The target was a GTP-binding protein from Fusobacterium animalis.

Target sequence: MRVKEGIELLDTPGILWPKFESETVGINLAITGAIRDEILPIEDVACSLLRKILQQGRWESLKERYKLLEEDRDDNVLENILSKIALRMAMLNKGGELNVLQAAYTLLRDYRIAKLGKFGLDEI

Starting binder sequence: SNYMEEKLKSIRRKTKIIIARIKIIIELIEAIKQSGDEEKNRENKELIIKHINVIIFLIEKIKQQ

Here is the predicted structure of the unmutated complex.
Amino acid sequence: MRVKEGIELLDTPGILWPKFESETVGINLAITGAIRDEILPIEDVACSLLRKILQQGRWESLKERYKLLEEDRDDNVLENILSKIALRMAMLNKGGELNVLQAAYTLLRDYRIAKLGKFGLDEI
Amino acid sequence: SNYMEEKLKSIRRKTKIIIARIKIIIELIEAIKQSGDEEKNRENKELIIKHINVIIFLIEKIKQQ
């Protein structure tokens, strides 16, 4: 039985039961909705999804879906993209400020229901 | 002096937001003029209304200052 720290393998050759020590695996489960949104830092999960979308060359899908402009792209501060989604889609909280949380939930939902296209998180 | 400066800062901020919303509305109007896609045009018209409502809200807040 192979054991990575904190992982206990069943006696089946070639199968590894993961302890989620990889943030990537945990984030991918969060993005797909396998972990309930209520216990997650949803804005951070949405930013992780944005990074993967940009890394896969899918910026144009975001532009079309959320009415973004090329200047809204910010590969360094992904939270700025969420703010632009809230701006362009008129998402406001009760105080009249941009509702970045709504933008984050909307982005995740749109990915899960394939509104941004169908693509995997680990491809590319 | 301080009170008037804070009031002017608040008005300037709301004015910048109004201008940004007007620019977005113009972009949406141009998209409607260039597209025959009835579904996209309906979505863009709904967004225009939402941005107009934000502008109205901000104008009312400026008037109350």
């Amino acid at each position: 039985m192979r054991v990575k720290e904190g992982i206990e393998l069943l006696d089946t050759p070639g199968i590894l039961w993961p302890k989620f020590e990889s943030e990537t695996v945990g984030i991918n489960l969060a993005i797909t909705g396998a972990i309930r949104d209520e216990i997650l830092p949803i804005e951070d999960v949405a930013c992780s999804l944005l990074r993967k979308i940009l890394q896969q060359g899918r910026w144009e899908s975001l532009k079309e879906r959320y009415k973004l402009l090329e200047e809204d792209r910010d590969d360094n501060v992904l939270e700025n993209i969420l703010s632009k989604i809230a701006l362009r889609m008129a998402m406001l909280n009760k105080g009249g400020e941009l509702n970045v949380l709504q933008a984050a939930y909307t982005l995740l939902r749109d990915y899960r229901i394939a509104k941004l296209g169908k693509f995997g998180l680990d491809e590319i | 002096s301080n009170y008037m400066e804070e009031k002017l800062k608040s008005i300037r901020r709301k004015t910048k937001i109004i201008i940004a919303r007007i620019k977005i509305i113009i972009e949406l109007i141009e998209a409607i003029k260039q597209s025959g896609d009835e579904e996209k045009n309906r979505e863009n018209k709904e967004l225009i209304i939402k941005h107009i409502n934000v502008i109205i809200f901000l104008i009312e807040k400026i008037k109350q200052q």

Every structure and effect on binding reported here came from computation rather than experiment.

## Trial 1

Engineered together into the starting binder, R to M at position 13, L to W at position 47 and K to I at position 50 loosened predicted binding. Neither design had a reliable placement on the target, so contacts could not explain the loss. The starting binder remained the parent, the best design so far.

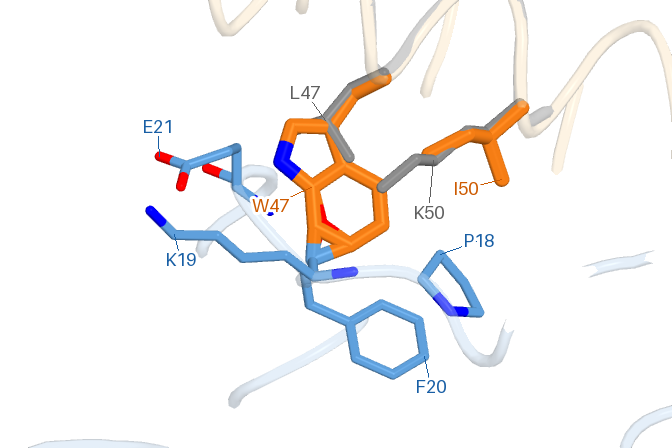
L to W at position 47 and K to I at position 50 near target P18, K19, F20 and E21, with the old binder overlaid on the new pose (old side chains gray, new orange, target blue). These views use one predicted model apiece and draw its polar contacts as dashes; the description keeps to bonds found in a majority of the models.

## Trial 2

K to L at position 40, L to K at position 47 and F to Y at position 57, all in the second helix, were jointly predicted to be unfavorable. The binding mode remained uncertain, and no substitution could be singled out.

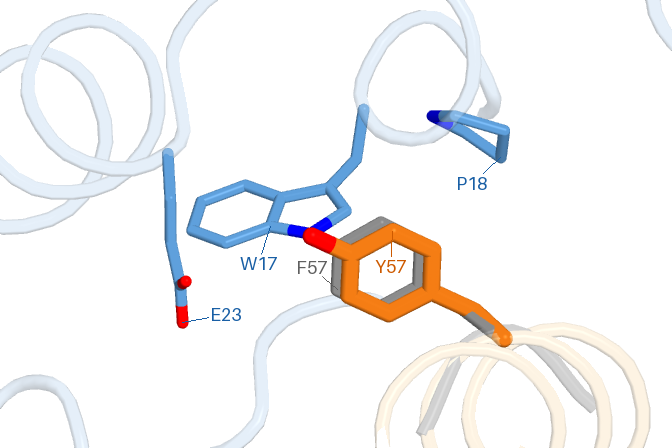
F to Y at position 57 near target W17, P18 and E23, with the old binder overlaid on the new pose.

## Trial 3

When R to A at position 13 was made in the first helix, predicted binding stayed about level. Removing this long, charged side chain did not settle the binder's placement, and the parent was kept.

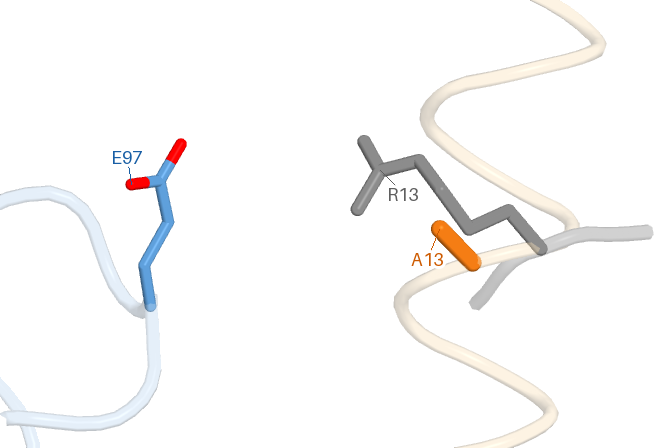
R to A at position 13, with target E97.

## Trial 4

Grafting H to F at position 51 onto the parent loosened its modelled grip. The second helix lost a ring capable of hydrogen bonding, but without a dependable pose the cause remained open.

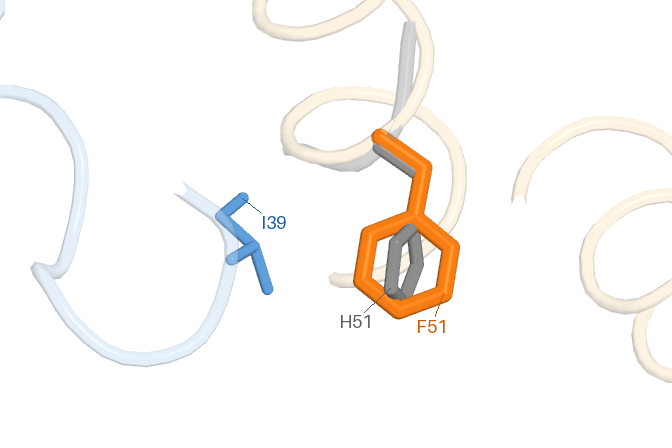
H to F at position 51 near target I39, with the old binder overlaid on the new pose.

## Trial 5

I to E at position 24 was a predicted regression from the parent. It put a charge at a hydrophobic position of the first helix, though no trustworthy contacts linked this to the outcome.

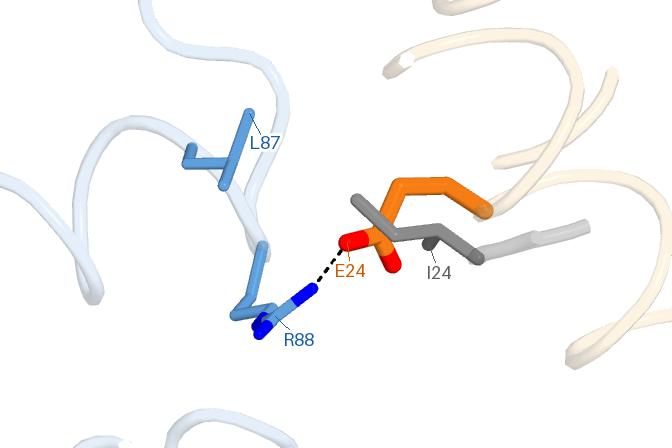
I to E at position 24, with target L87 and R88.

## Trial 6

With L to Q at position 47, the binder was expected to bind more loosely than the parent. The pose was again too uncertain to show why this polar replacement fared worse.

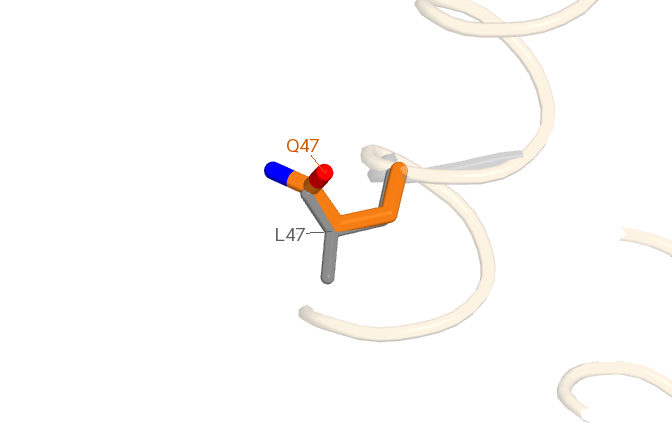
L to Q at position 47, with the old binder overlaid on the new pose and no target residue close enough to draw.

## Trial 7

Introduced into the loop between the helices, G to S at position 36 roughly preserved predicted binding. The placement stayed unresolved, and the starting design remained the parent.

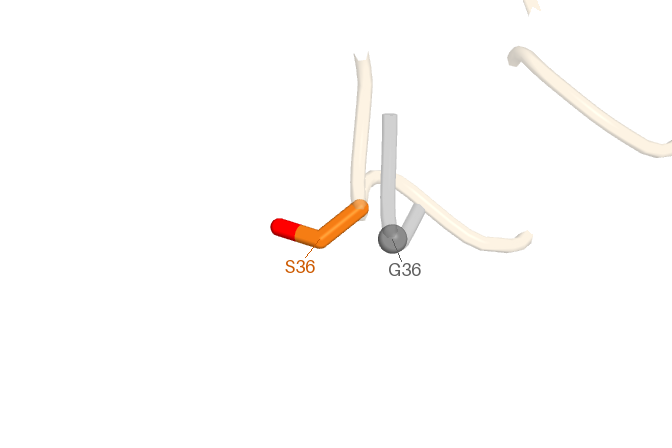
G to S at position 36, with no target residue near enough to draw.

## Trial 8

R to Q at position 21, in the first helix, was predicted to be strongly favorable. The binder now adopted a credible pose, with Q21 lightly touching target L87 and A90. Such slight contact suggested that the benefit lay in removing arginine, whose charge may have been poorly accommodated against these nonpolar residues. This design became the parent.

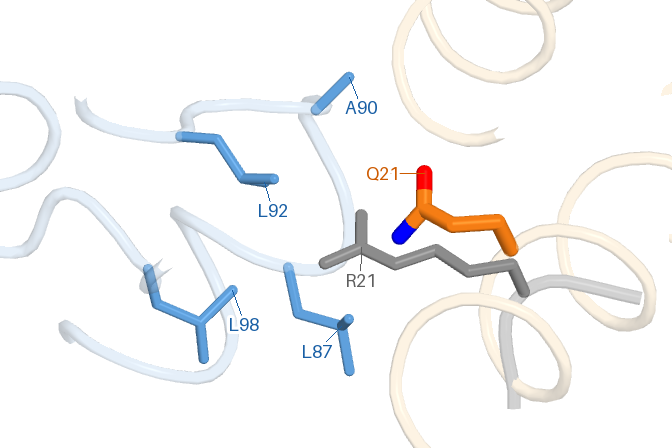
R to Q at position 21, with target L87, A90, L92 and L98.

## Trial 9

When L to I at position 47 was made, predicted binding fell sharply. Binder L47 had packed against target K67 and M89, whereas the variant had no reliable pose. Because the two side chains are equally large and both hydrophobic, shape probably mattered: isoleucine branches closer to the backbone.

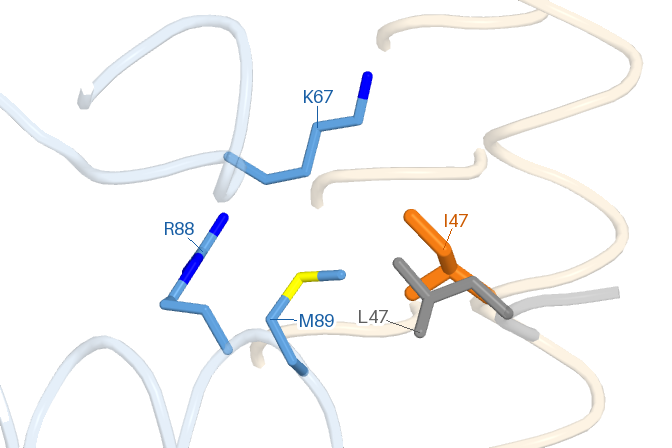
L to I at position 47, with target K67, R88 and M89.

## Trial 10

Grafting L to Q at position 47 onto the current parent greatly loosened its modelled grip. Packing on target K67 and M89 gave way to glancing contact with R88 and M89. Binder N44 lost its hydrogen bond to target K67, and binder H51 lost both its packing on target R88 and its bond to that residue's backbone. A new hydrogen bond from binder Q21 to the target L87 backbone did not compensate. Leucine appeared to support the contacts around it.

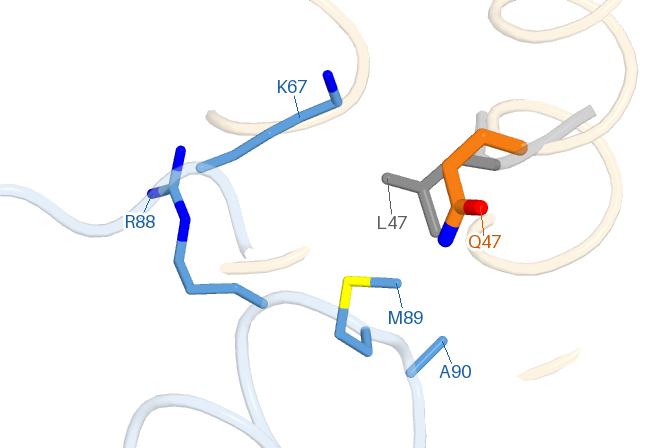
L to Q at position 47, with target K67, R88, M89 and A90.

## Trial 11

N to S at position 44 brought no appreciable predicted change, and the parent was kept. The asparagine, on the second helix, had hydrogen bonded to target K67, which the shorter serine only grazed. That bond therefore seemed dispensable.

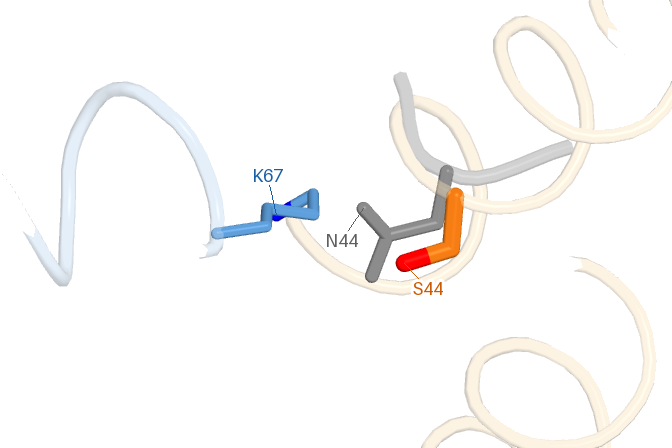
N to S at position 44, with target K67.

## Trial 12

With V to I at position 54, the binder was expected to bind more loosely. Both residues packed on target A90 and L92, but binder A20 lost its packing on target L87, and binder K61 its hydrogen bond to the target K94 backbone. The extra carbon may have crowded a snug site and shifted the helices.

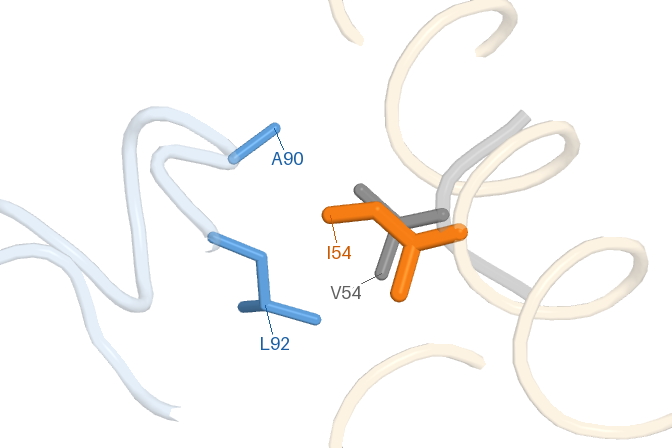
V to I at position 54, with target A90 and L92.

## Trial 13

Engineered together into the first helix, A to L at position 20, Q to L at position 21 and E to W at position 27 greatly loosened predicted binding. Binder L20 still packed on target L87, while L21 only brushed it. Position 27 traded a salt bridge with target R88 for packing on target L69.

Binder K50 gained packing on target A90 and a hydrogen bond to the M89 backbone, but binder L47 and H51 stopped packing on target K67 and R88, respectively. The lost charge pair and the added bulk were plausible causes that the trial could not separate.

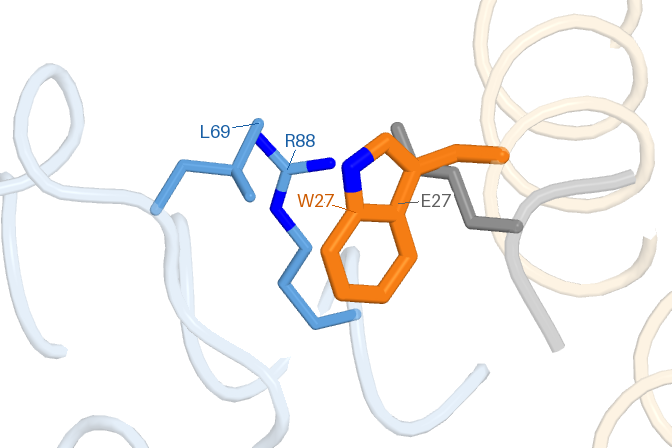
E to W at position 27, with target L69 and R88.

## Trial 14

I to P at position 26 was predicted to be favorable, and this design became the parent. Neither residue made steady contact with the target, but binder Q21 gained a hydrogen bond to the target L87 backbone. Proline usually bends or destabilizes a helix and may have repositioned the first helix here, although the contacts did not establish this.

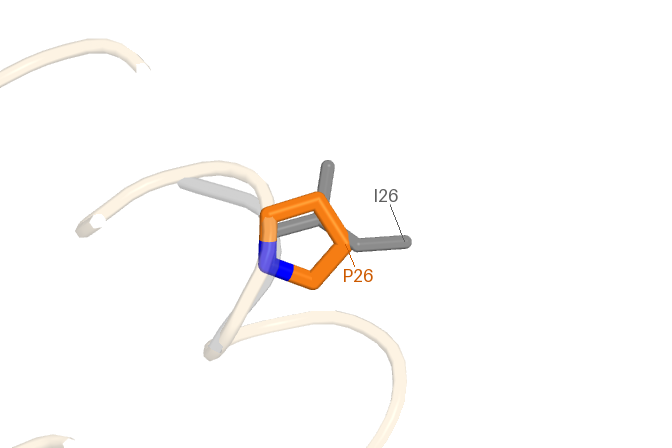
I to P at position 26, with no target residue close enough to draw.

## Trial 15

When L to Y at position 58 was made, late in the second helix, predicted binding dropped steeply. Leucine had packed on target L92 and G96, whereas tyrosine hydrogen bonded to the G96 backbone. Binder R13 lost its salt bridge with target E97, and binder I17 and A20 lost their packing on target L98 and L87. New packing by binder I17 on target G96 and binder L28 on target K67 suggested that the larger ring had displaced the first helix.

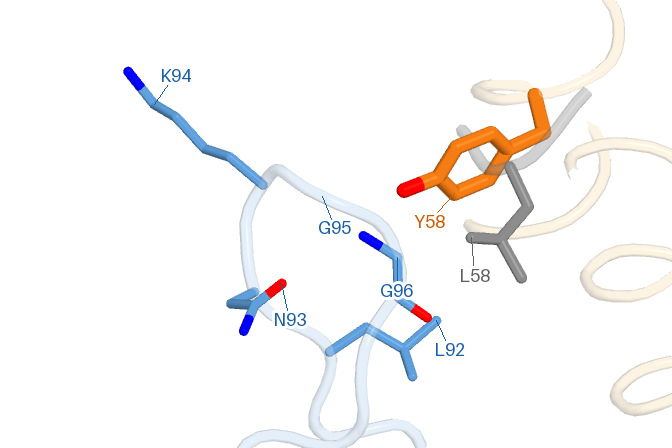
L to Y at position 58, with the target loop from L92 to G96.

## Trial 16

Grafting L to E at position 58 onto the parent greatly weakened its modelled grip. Glutamate still packed on target L92 and G96, and binder K14 and F57 gained contacts with target G95 and G96, respectively. However, binder I17 and L47 lost their packing on target L98 and K67, and binder Q21 its bond to the target L87 backbone. A negative charge probably sat poorly beside target L92 and E97. Both replacements pointed to a need for a medium-sized, nonpolar residue.

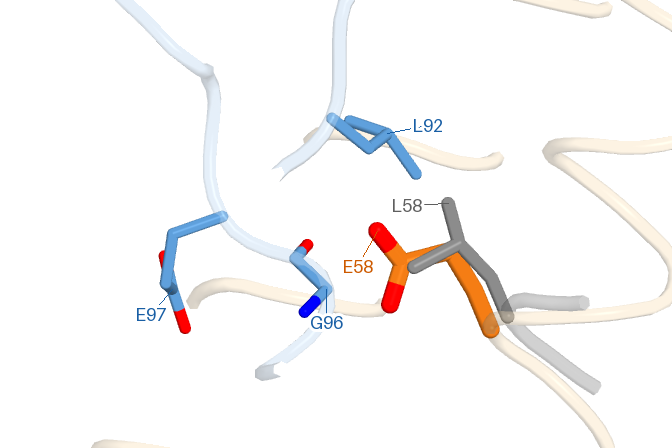
L to E at position 58, with target L92, G96 and E97.

## Trial 17

Q to M at position 21, K to R at position 40 and F to L at position 57 together were a predicted improvement on the parent, and were retained. Binder M21 replaced glutamine's backbone hydrogen bond with packing on target L87 and A90, a nonpolar surface suited to its flexible side chain. Binder R40 preserved the salt bridge with target E64, while L57 gave up phenylalanine's packing on target L92 and K94.

Binder K14 and K50 gained hydrogen bonds to the backbone of target G95 and M89, respectively. K50 also packed on target A90, while binder H51 stopped packing on target R88. No single substitution could be credited with the gain.

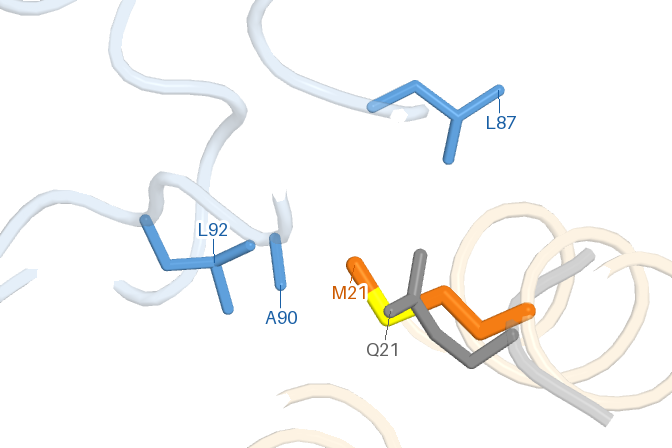
Q to M at position 21, with target L87, A90 and L92.

## What the predictions favored

The best design came from trial 17 and was predicted, with a confident pose, to bind far better than the start. It carried R to M at position 21 (by way of Q), I to P at position 26, K to R at position 40 and F to L at position 57.

Final binder sequence: SNYMEEKLKSIRRKTKIIIAMIKIIPELIEAIKQSGDEERNRENKELIIKHINVIILLIEKIKQQ

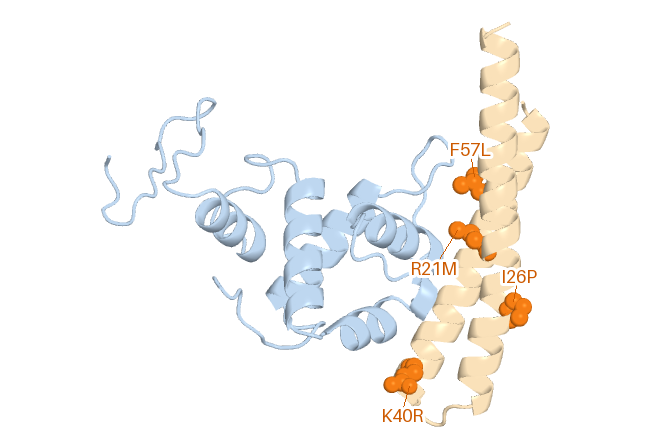
The final complex, with the target pale blue, the binder pale orange and side chains that differ from the start as orange spheres.

The predictions favored a closely fitted hydrophobic face against the target's helix and loop from L87 to L98. Binder I17, A20, M21 and I24 covered target L98, L87, A90 and R88 from the first helix. From the second, L47 met target K67 and M89, V54 met A90 and L92, and L58 met L92 and G96. Leucine at 47 and 58 and valine at 54 outperformed every replacement tried. Position 21 favored a neutral side chain: glutamine or, alongside other substitutions, methionine.

Polar contacts surrounded this face. Binder R13, E27 and R40 paired with the opposite charges of target E97, R88 and E64, while binder K14, K50, H51 and K61 hydrogen bonded to the target backbone. Most of these were not tested individually, and the bond from binder N44 appeared optional.

The predictions argued against arginine at binder position 21, isoleucine or glutamine at 47, extra bulk at 54, and a large ring or negative charge at 58, even where the replacement kept or added a contact of its own.